Design review of a nanobody against a bacterial DUF2132 domain-containing protein

The starting design was a 121-residue nanobody that laid its CDRs and one framework face across the helices of a bacterial DUF2132 domain-containing protein. All structures and binding effects here were computed rather than measured, and may be mistaken.

Target sequence: MNEEQTGEEQTSEEQNNDPLHGVTLKNMVTYLVDCYGWDKLGDWTRIRCFMINPTLNSSLKFLRRTPWARAKVEDLYVVTKWNQQHKAKRGGRSRSESSS

Starting design: EVQLVESGGRLVRTGGSLRLSCAASGFDSNIRLMGWFRQAPGKEREVVAAISVRNGFIWHADFVKGRFTISRDNAKNTVYLQMNSLKPEDTAVYYCAAKRTRSSNTAYEYWGQGTQVTVSS

The two are predicted to dock like this:
Amino acid sequence: MNEEQTGEEQTSEEQNNDPLHGVTLKNMVTYLVDCYGWDKLGDWTRIRCFMINPTLNSSLKFLRRTPWARAKVEDLYVVTKWNQQHKAKRGGRSRSESSS
Amino acid sequence: EVQLVESGGRLVRTGGSLRLSCAASGFDSNIRLMGWFRQAPGKEREVVAAISVRNGFIWHADFVKGRFTISRDNAKNTVYLQMNSLKPEDTAVYYCAAKRTRSSNTAYEYWGQGTQVTVSS
């Protein structure tokens, strides 16, 4: 089966090198909400489902059908993950608390 | 292969403005993000702002909100950081960096040499 045209099937080797490899959309959104809250998430992405009565479920439904919005969320996730790795080294921002 | 060269860093007074430039050569289509980072003496390197090559999405750190603006000139493959209302706390070496879409999980594949910004009282 040759599906070169649509790219529906991605090679597993390329996925292994992707910083999003093994990360579900649910995990991305959950992580971003933990980091920023719905308000900042809406402000930075300008995605209305984050700004108007946001829930995890409503957000996932929208993102799954809306490629431009998903792309914004993916890019924000990559930037945020990088920033958290550096804060974990020094920044010492574990105020949320004691057990962190 | 991608090469990044920063310029524009210098000594400025508190409240002043400065624009950093990052000229990219050898740019390839697999670059996902470009960004500005800084490292102050005795501190870890931190991201200041980032811009998505594919869709123009902009992110910036809370500590620079409203003062710094990242932008990109696609015709010249140049990324800028406009810095306004500078404070002594902004003193650092500023680095331009680029991240590929499908490389290793390391955060940085391409870096410039850095440009020193010093903000005096």

Residues are numbered sequentially along each chain, not by an antibody scheme. Binder L33, F37, V47, A50, F57 and W59 covered a hydrophobic surface formed by target W44, L76, V78, V79 and W82. Binder R32, S52 and N55 made polar contacts with target D75, and binder D62 paired with target K40. CDR3 reached toward the target's acidic N-terminal stretch. Each variant was built on, and compared with, the best design so far, called the baseline.

1. T101H changed a CDR3 threonine that grazed target D18 and P19. Predicted binding came out about equal to the baseline, which was kept. The histidine only brushed P19, probably too marginal a contact to matter.

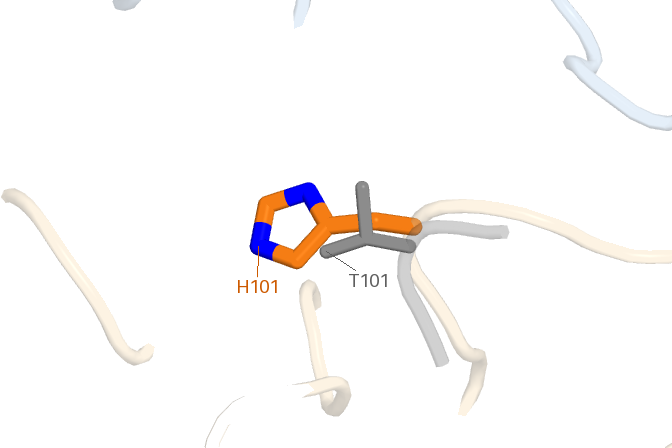
T101H, with the old side chain gray and the new one orange; target residues, blue in the close-ups, are too distant to appear here. Throughout, dashed lines are the polar contacts of just the one model drawn; the description keeps to bonds found in a majority of the models.

2. L33R/W59L changed a CDR1 leucine lying against target D75, V78 and V79, and a CDR2 tryptophan that hydrogen-bonded to target Y36 and touched W44, L76 and V79. The pair conferred greatly diminished predicted binding and was dropped. No reliable pose emerged. Burying arginine's charge on a hydrophobic surface may have been costly, but the two effects could not be separated.

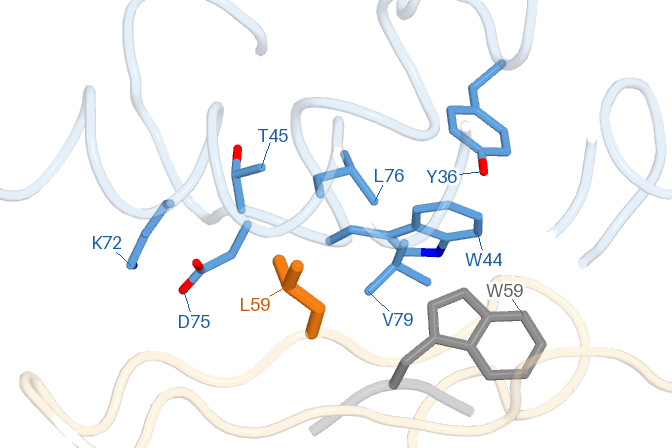
W59L, with target Y36, W44, L76 and V79 among the residues shown.

3. R102D reversed the charge of a CDR3 residue resting against target E14. This form was predicted to grip the target more tightly and became the baseline. The pose shifted, and D102 made a backbone-to-backbone hydrogen bond with target N17. Binder R32, L33 and F37 gained contacts with target V78, W82 and H86 respectively, while binder V47 left W82. Charge attraction would hardly favor aspartate beside this acidic stretch, so the gain more likely came from reseating the binder.

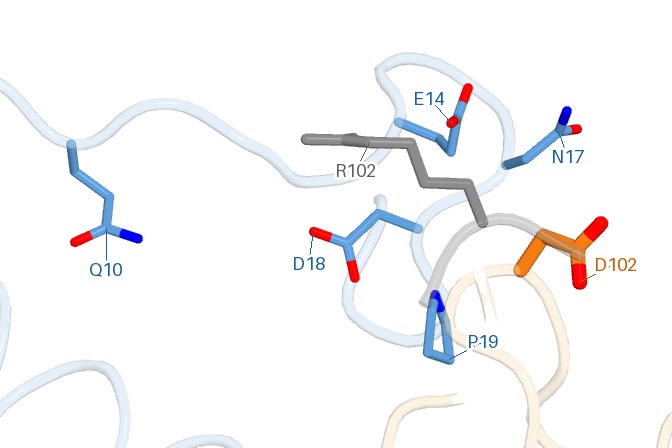
R102D beside target Q10, E14, N17, D18 and P19.

4. T101V removed the hydroxyl of a threonine now skimming target N17 and P19. Modelled association was on par with the baseline, so the change was not kept. In a shifted pose, binder V101 and the N105 backbone engaged target D18, and binder T106 and W111 reached target Q15 and W82. Binder R32 lost target V78, perhaps offsetting those gains.

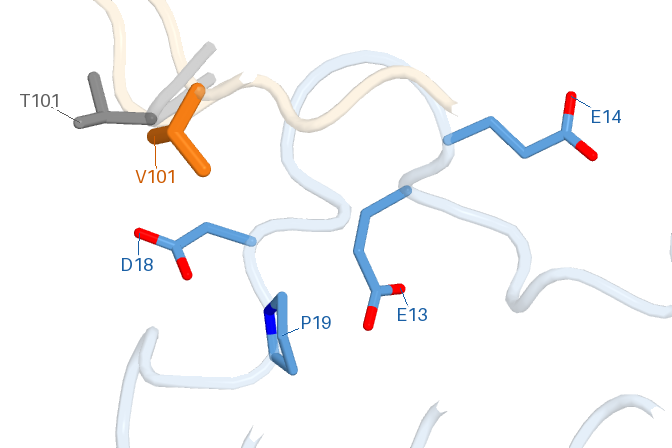
T101V beside target E13, E14, D18 and P19.

5. N30D changed a CDR1 asparagine that just reached target E14. Computed binding came out about level, and the baseline stood. The pose moved and the aspartate found no lasting partner, suggesting a peripheral position.

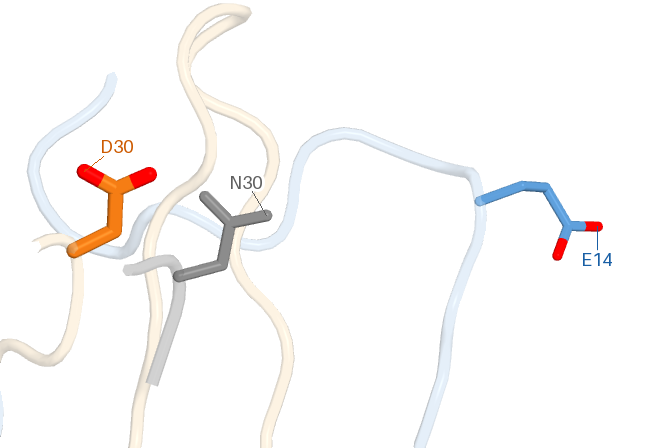
N30D beside target E14.

6. T101N put an amide in place of the threonine near target N17 and P19. It conferred diminished predicted binding and was set aside. The asparagine grazed P19. Binder K65 gained a salt bridge to target D43, but binder F37 and F57 lost target H86 and W44 respectively, so the cost may have lain in aromatic packing elsewhere.

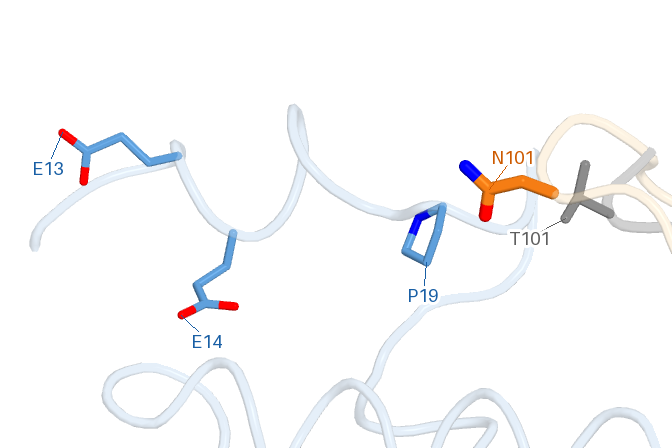
T101N beside target E13, E14 and P19.

7. R54S removed a CDR2 arginine salt-bridged to target E74 and D75. This form was expected to hold the target about as tightly, and the baseline stayed. The serine made no stable contact, while binder F57 gained one with D75. The bridges apparently added little net benefit, as is common when water competes for charged groups.

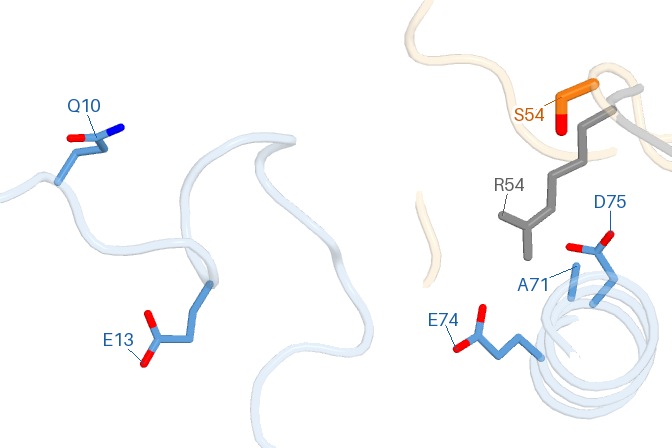
R54S, with target A71, E74 and D75 among the residues shown.

8. L33V/N55H shortened the leucine touching target D75, V78, V79 and W82, and replaced a CDR2 asparagine hydrogen-bonded to D75. Predicted association was disfavored relative to the baseline, and neither change was kept. V33 retained only target D75 and V79, while H55 lay against target A71 and K72. In the shifted pose, binder R32 traded target V78 for a salt bridge to E74. Reduced hydrophobic coverage, the lost hydrogen bond or both could have been responsible.

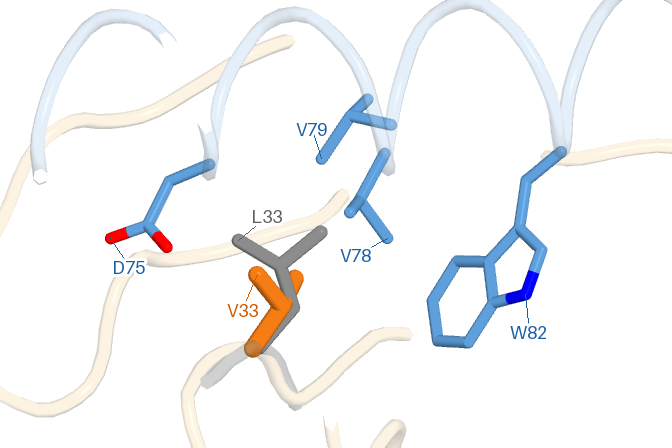
L33V beside target D75, V78, V79 and W82, with the old binder laid onto the new pose.

9. T101S removed the methyl group of the threonine bordering target N17 and P19. Modelled binding came out weaker, so threonine stayed. The serine brushed target D18, and the pose moved. Binder W111 gained target W82, but binder R32, F37 and N55 lost their respective contacts with target V78, H86 and D75. As with asparagine, the penalty seemed indirect.

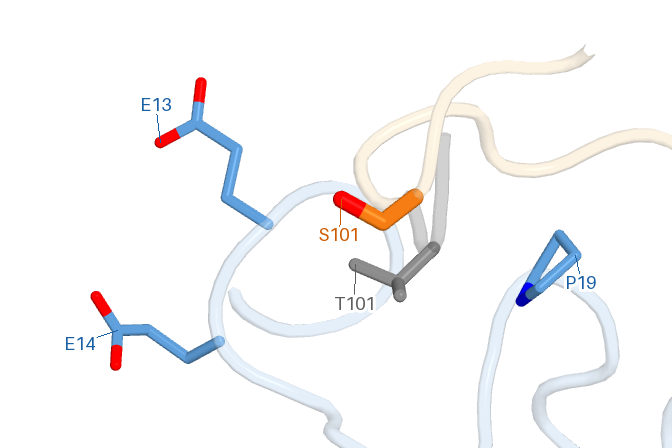
T101S beside target E13, E14 and P19.

10. W59I replaced the tryptophan that hydrogen-bonded to target Y36 and lay against W44, L76 and V79. It conferred improved predicted binding and joined R102D in the baseline. The isoleucine kept L76 and V79. Binder L33 and F37 lost target W82 and H86, and binder N55 lost its hydrogen bond to target D75. These losses did not explain the gain, though a smaller hydrophobic side chain may have fitted the helical surface more easily.

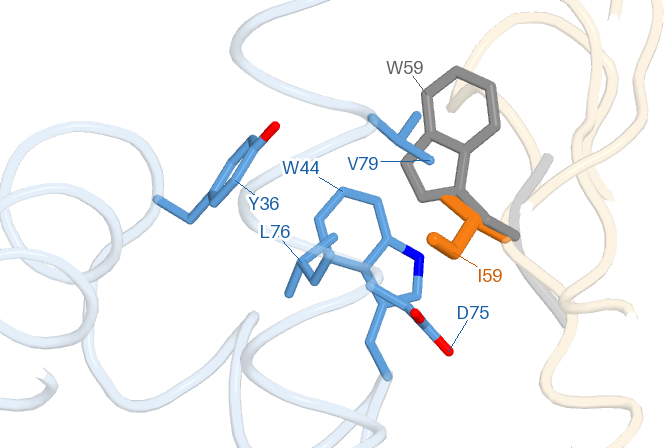
W59I beside target Y36, W44, D75, L76 and V79.

11. K99R changed a CDR3 lysine lying across target V78 and W82. This form was predicted to grip about as tightly as the baseline and was not adopted. The arginine touched target P19 and W82, and binder Y108 reached target N17, apparently an even exchange.

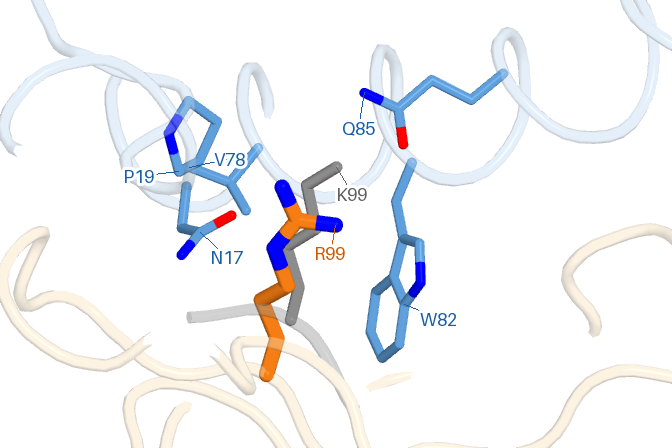
K99R beside target N17, P19, V78, W82 and Q85.

12. T101V recurred on the newer baseline, where the threonine had no persistent contact. Computed association was on par, and the baseline held. The pose shifted, with binder V101 against target D18 and binder T106 against target Q15. Binder N105 and A107 formed backbone hydrogen bonds with target D18 and N16. Ordering a probably flexible segment may have cost as much as these contacts returned.

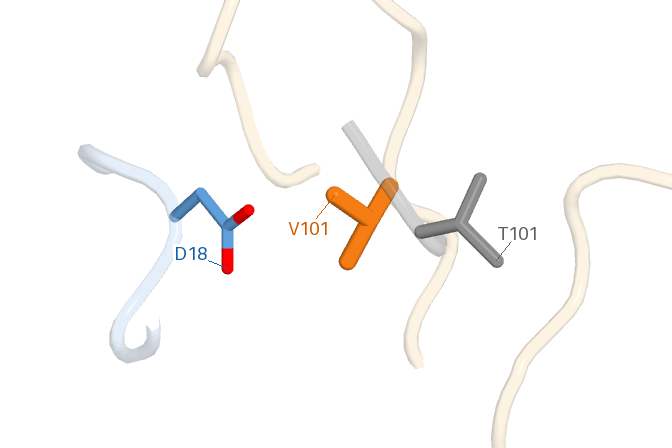
T101V beside target D18, with the old binder laid onto the new pose.

13. T106Q lengthened a CDR3 residue resting on target Q85. Predicted binding came out about equal, leaving the baseline in place. The glutamine held no steady contact, suggesting that the Q85 contact was dispensable.

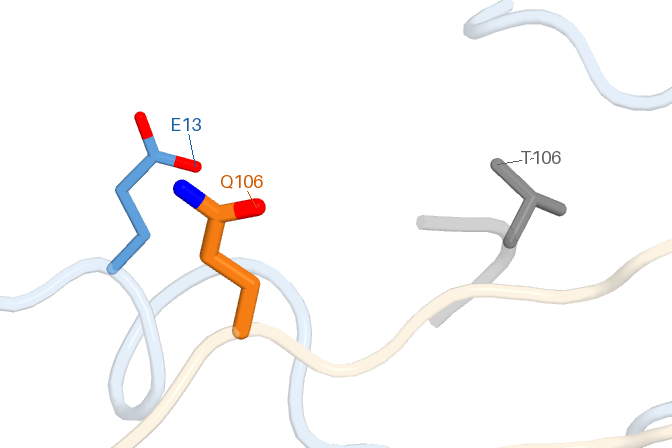
T106Q beside target E13, with the old binder laid onto the new pose.

14. S29Y enlarged a CDR1 serine with no regular target partner. It conferred essentially no change in modelled binding and was not kept. Although binder S103 gained target N17, the tyrosine found no partner and presumably stayed in solvent.

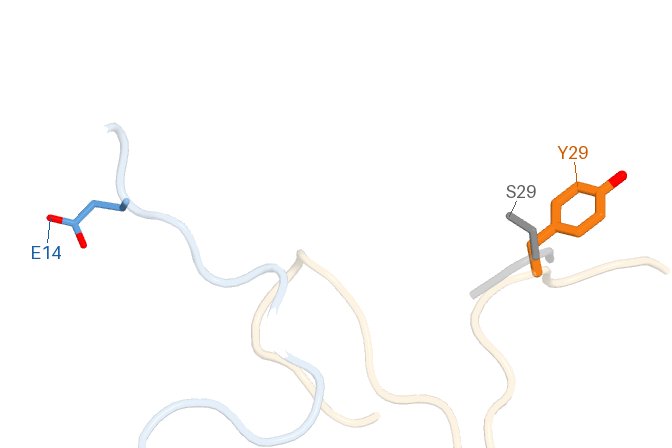
S29Y beside target E14.

15. S104G removed a CDR3 side chain that had no lasting target contact. This form was expected to hold on about as tightly, and the baseline remained. The glycine was likewise unengaged, and any added flexibility seemed unimportant.

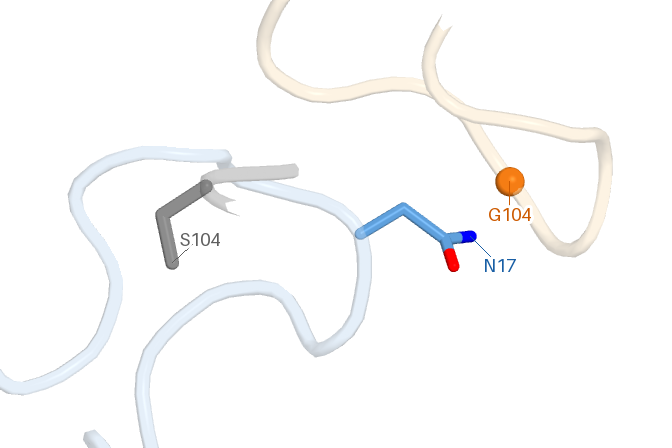
S104G beside target N17, with the old binder laid onto the new pose.

16. E109K reversed the charge of a CDR3 glutamate hydrogen-bonded to target W82 and H86. Predicted association was strongly disfavored, and the change was discarded. No dependable pose was found. Lysine cannot accept hydrogen bonds from those rings, and its charge may also have been repelled by the basic stretch beginning at target K87.

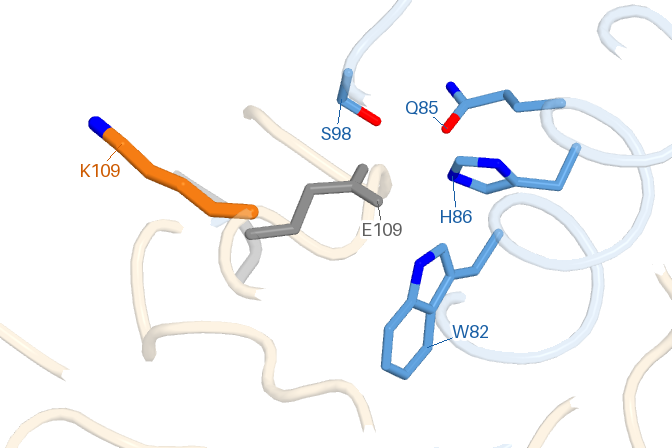
E109K beside target W82, Q85, H86 and S98, with the variant laid onto the earlier design's pose.

17. I58M/K99R changed a CDR2 isoleucine without a stable target contact and the lysine on target V78 and W82. Predicted binding came out stronger, and both changes entered the baseline. R99 touched target P19 and W82 and hydrogen-bonded to the N17 backbone, while binder F57 and Y108 gained target D75 and N17. M58 remained unengaged. Since K99R alone had been neutral, methionine probably helped indirectly, either by itself or together with the arginine.

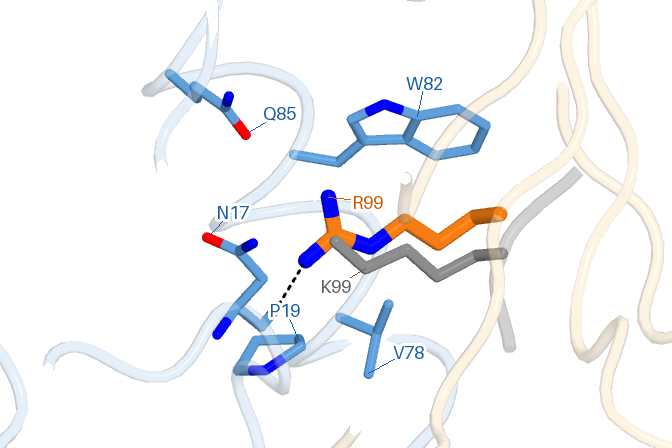
K99R in the I58M/K99R variant, beside target N17, P19, V78, W82 and Q85.

The best design overall was I58M/W59I/K99R/R102D. Its predicted binding was far better than that of the starting design, and its interface was modelled with moderate confidence.

Final design: EVQLVESGGRLVRTGGSLRLSCAASGFDSNIRLMGWFRQAPGKEREVVAAISVRNGFMIHADFVKGRFTISRDNAKNTVYLQMNSLKPEDTAVYYCAARRTDSSNTAYEYWGQGTQVTVSS

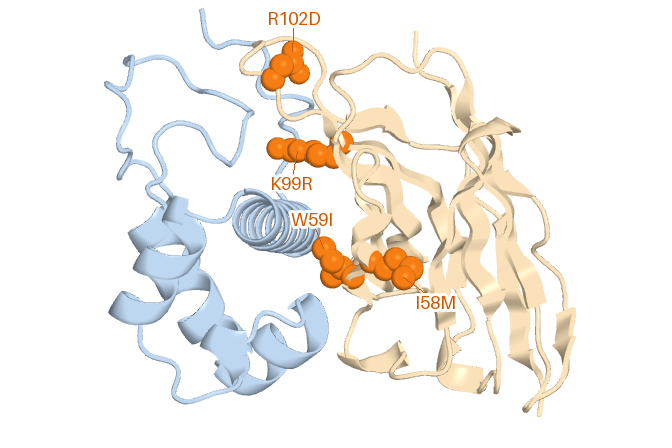
The final complex, with the target pale blue, the binder pale orange and the side chains that differ from the start as orange spheres.

The predictions favored hydrophobic coverage of target W44, L76, V78, V79 and W82. On the binder, that meant leucine at 33, isoleucine over tryptophan at 59, aromatic rings at 37 and 57, and the small nonpolar V47 and A50. Polar partners surrounded this core: binder R32 for target E74 and D75, binder S52 for target D75, binder D62 for target K40, and binder E109 for target W82 and H86. Of these positions, only 33, 59 and 109 were varied, so the others rest on modelled contacts alone.

Toward the target's N-terminal stretch, the predictions favored binder D102, and R99 when accompanied by M58, although extra contacts there often brought no gain. The changes tried at binder 29, 30, 54, 104 and 106 made little difference. The predictions argued against lysine at 109, serine or asparagine at 101, and the pairs L33R/W59L and L33V/N55H.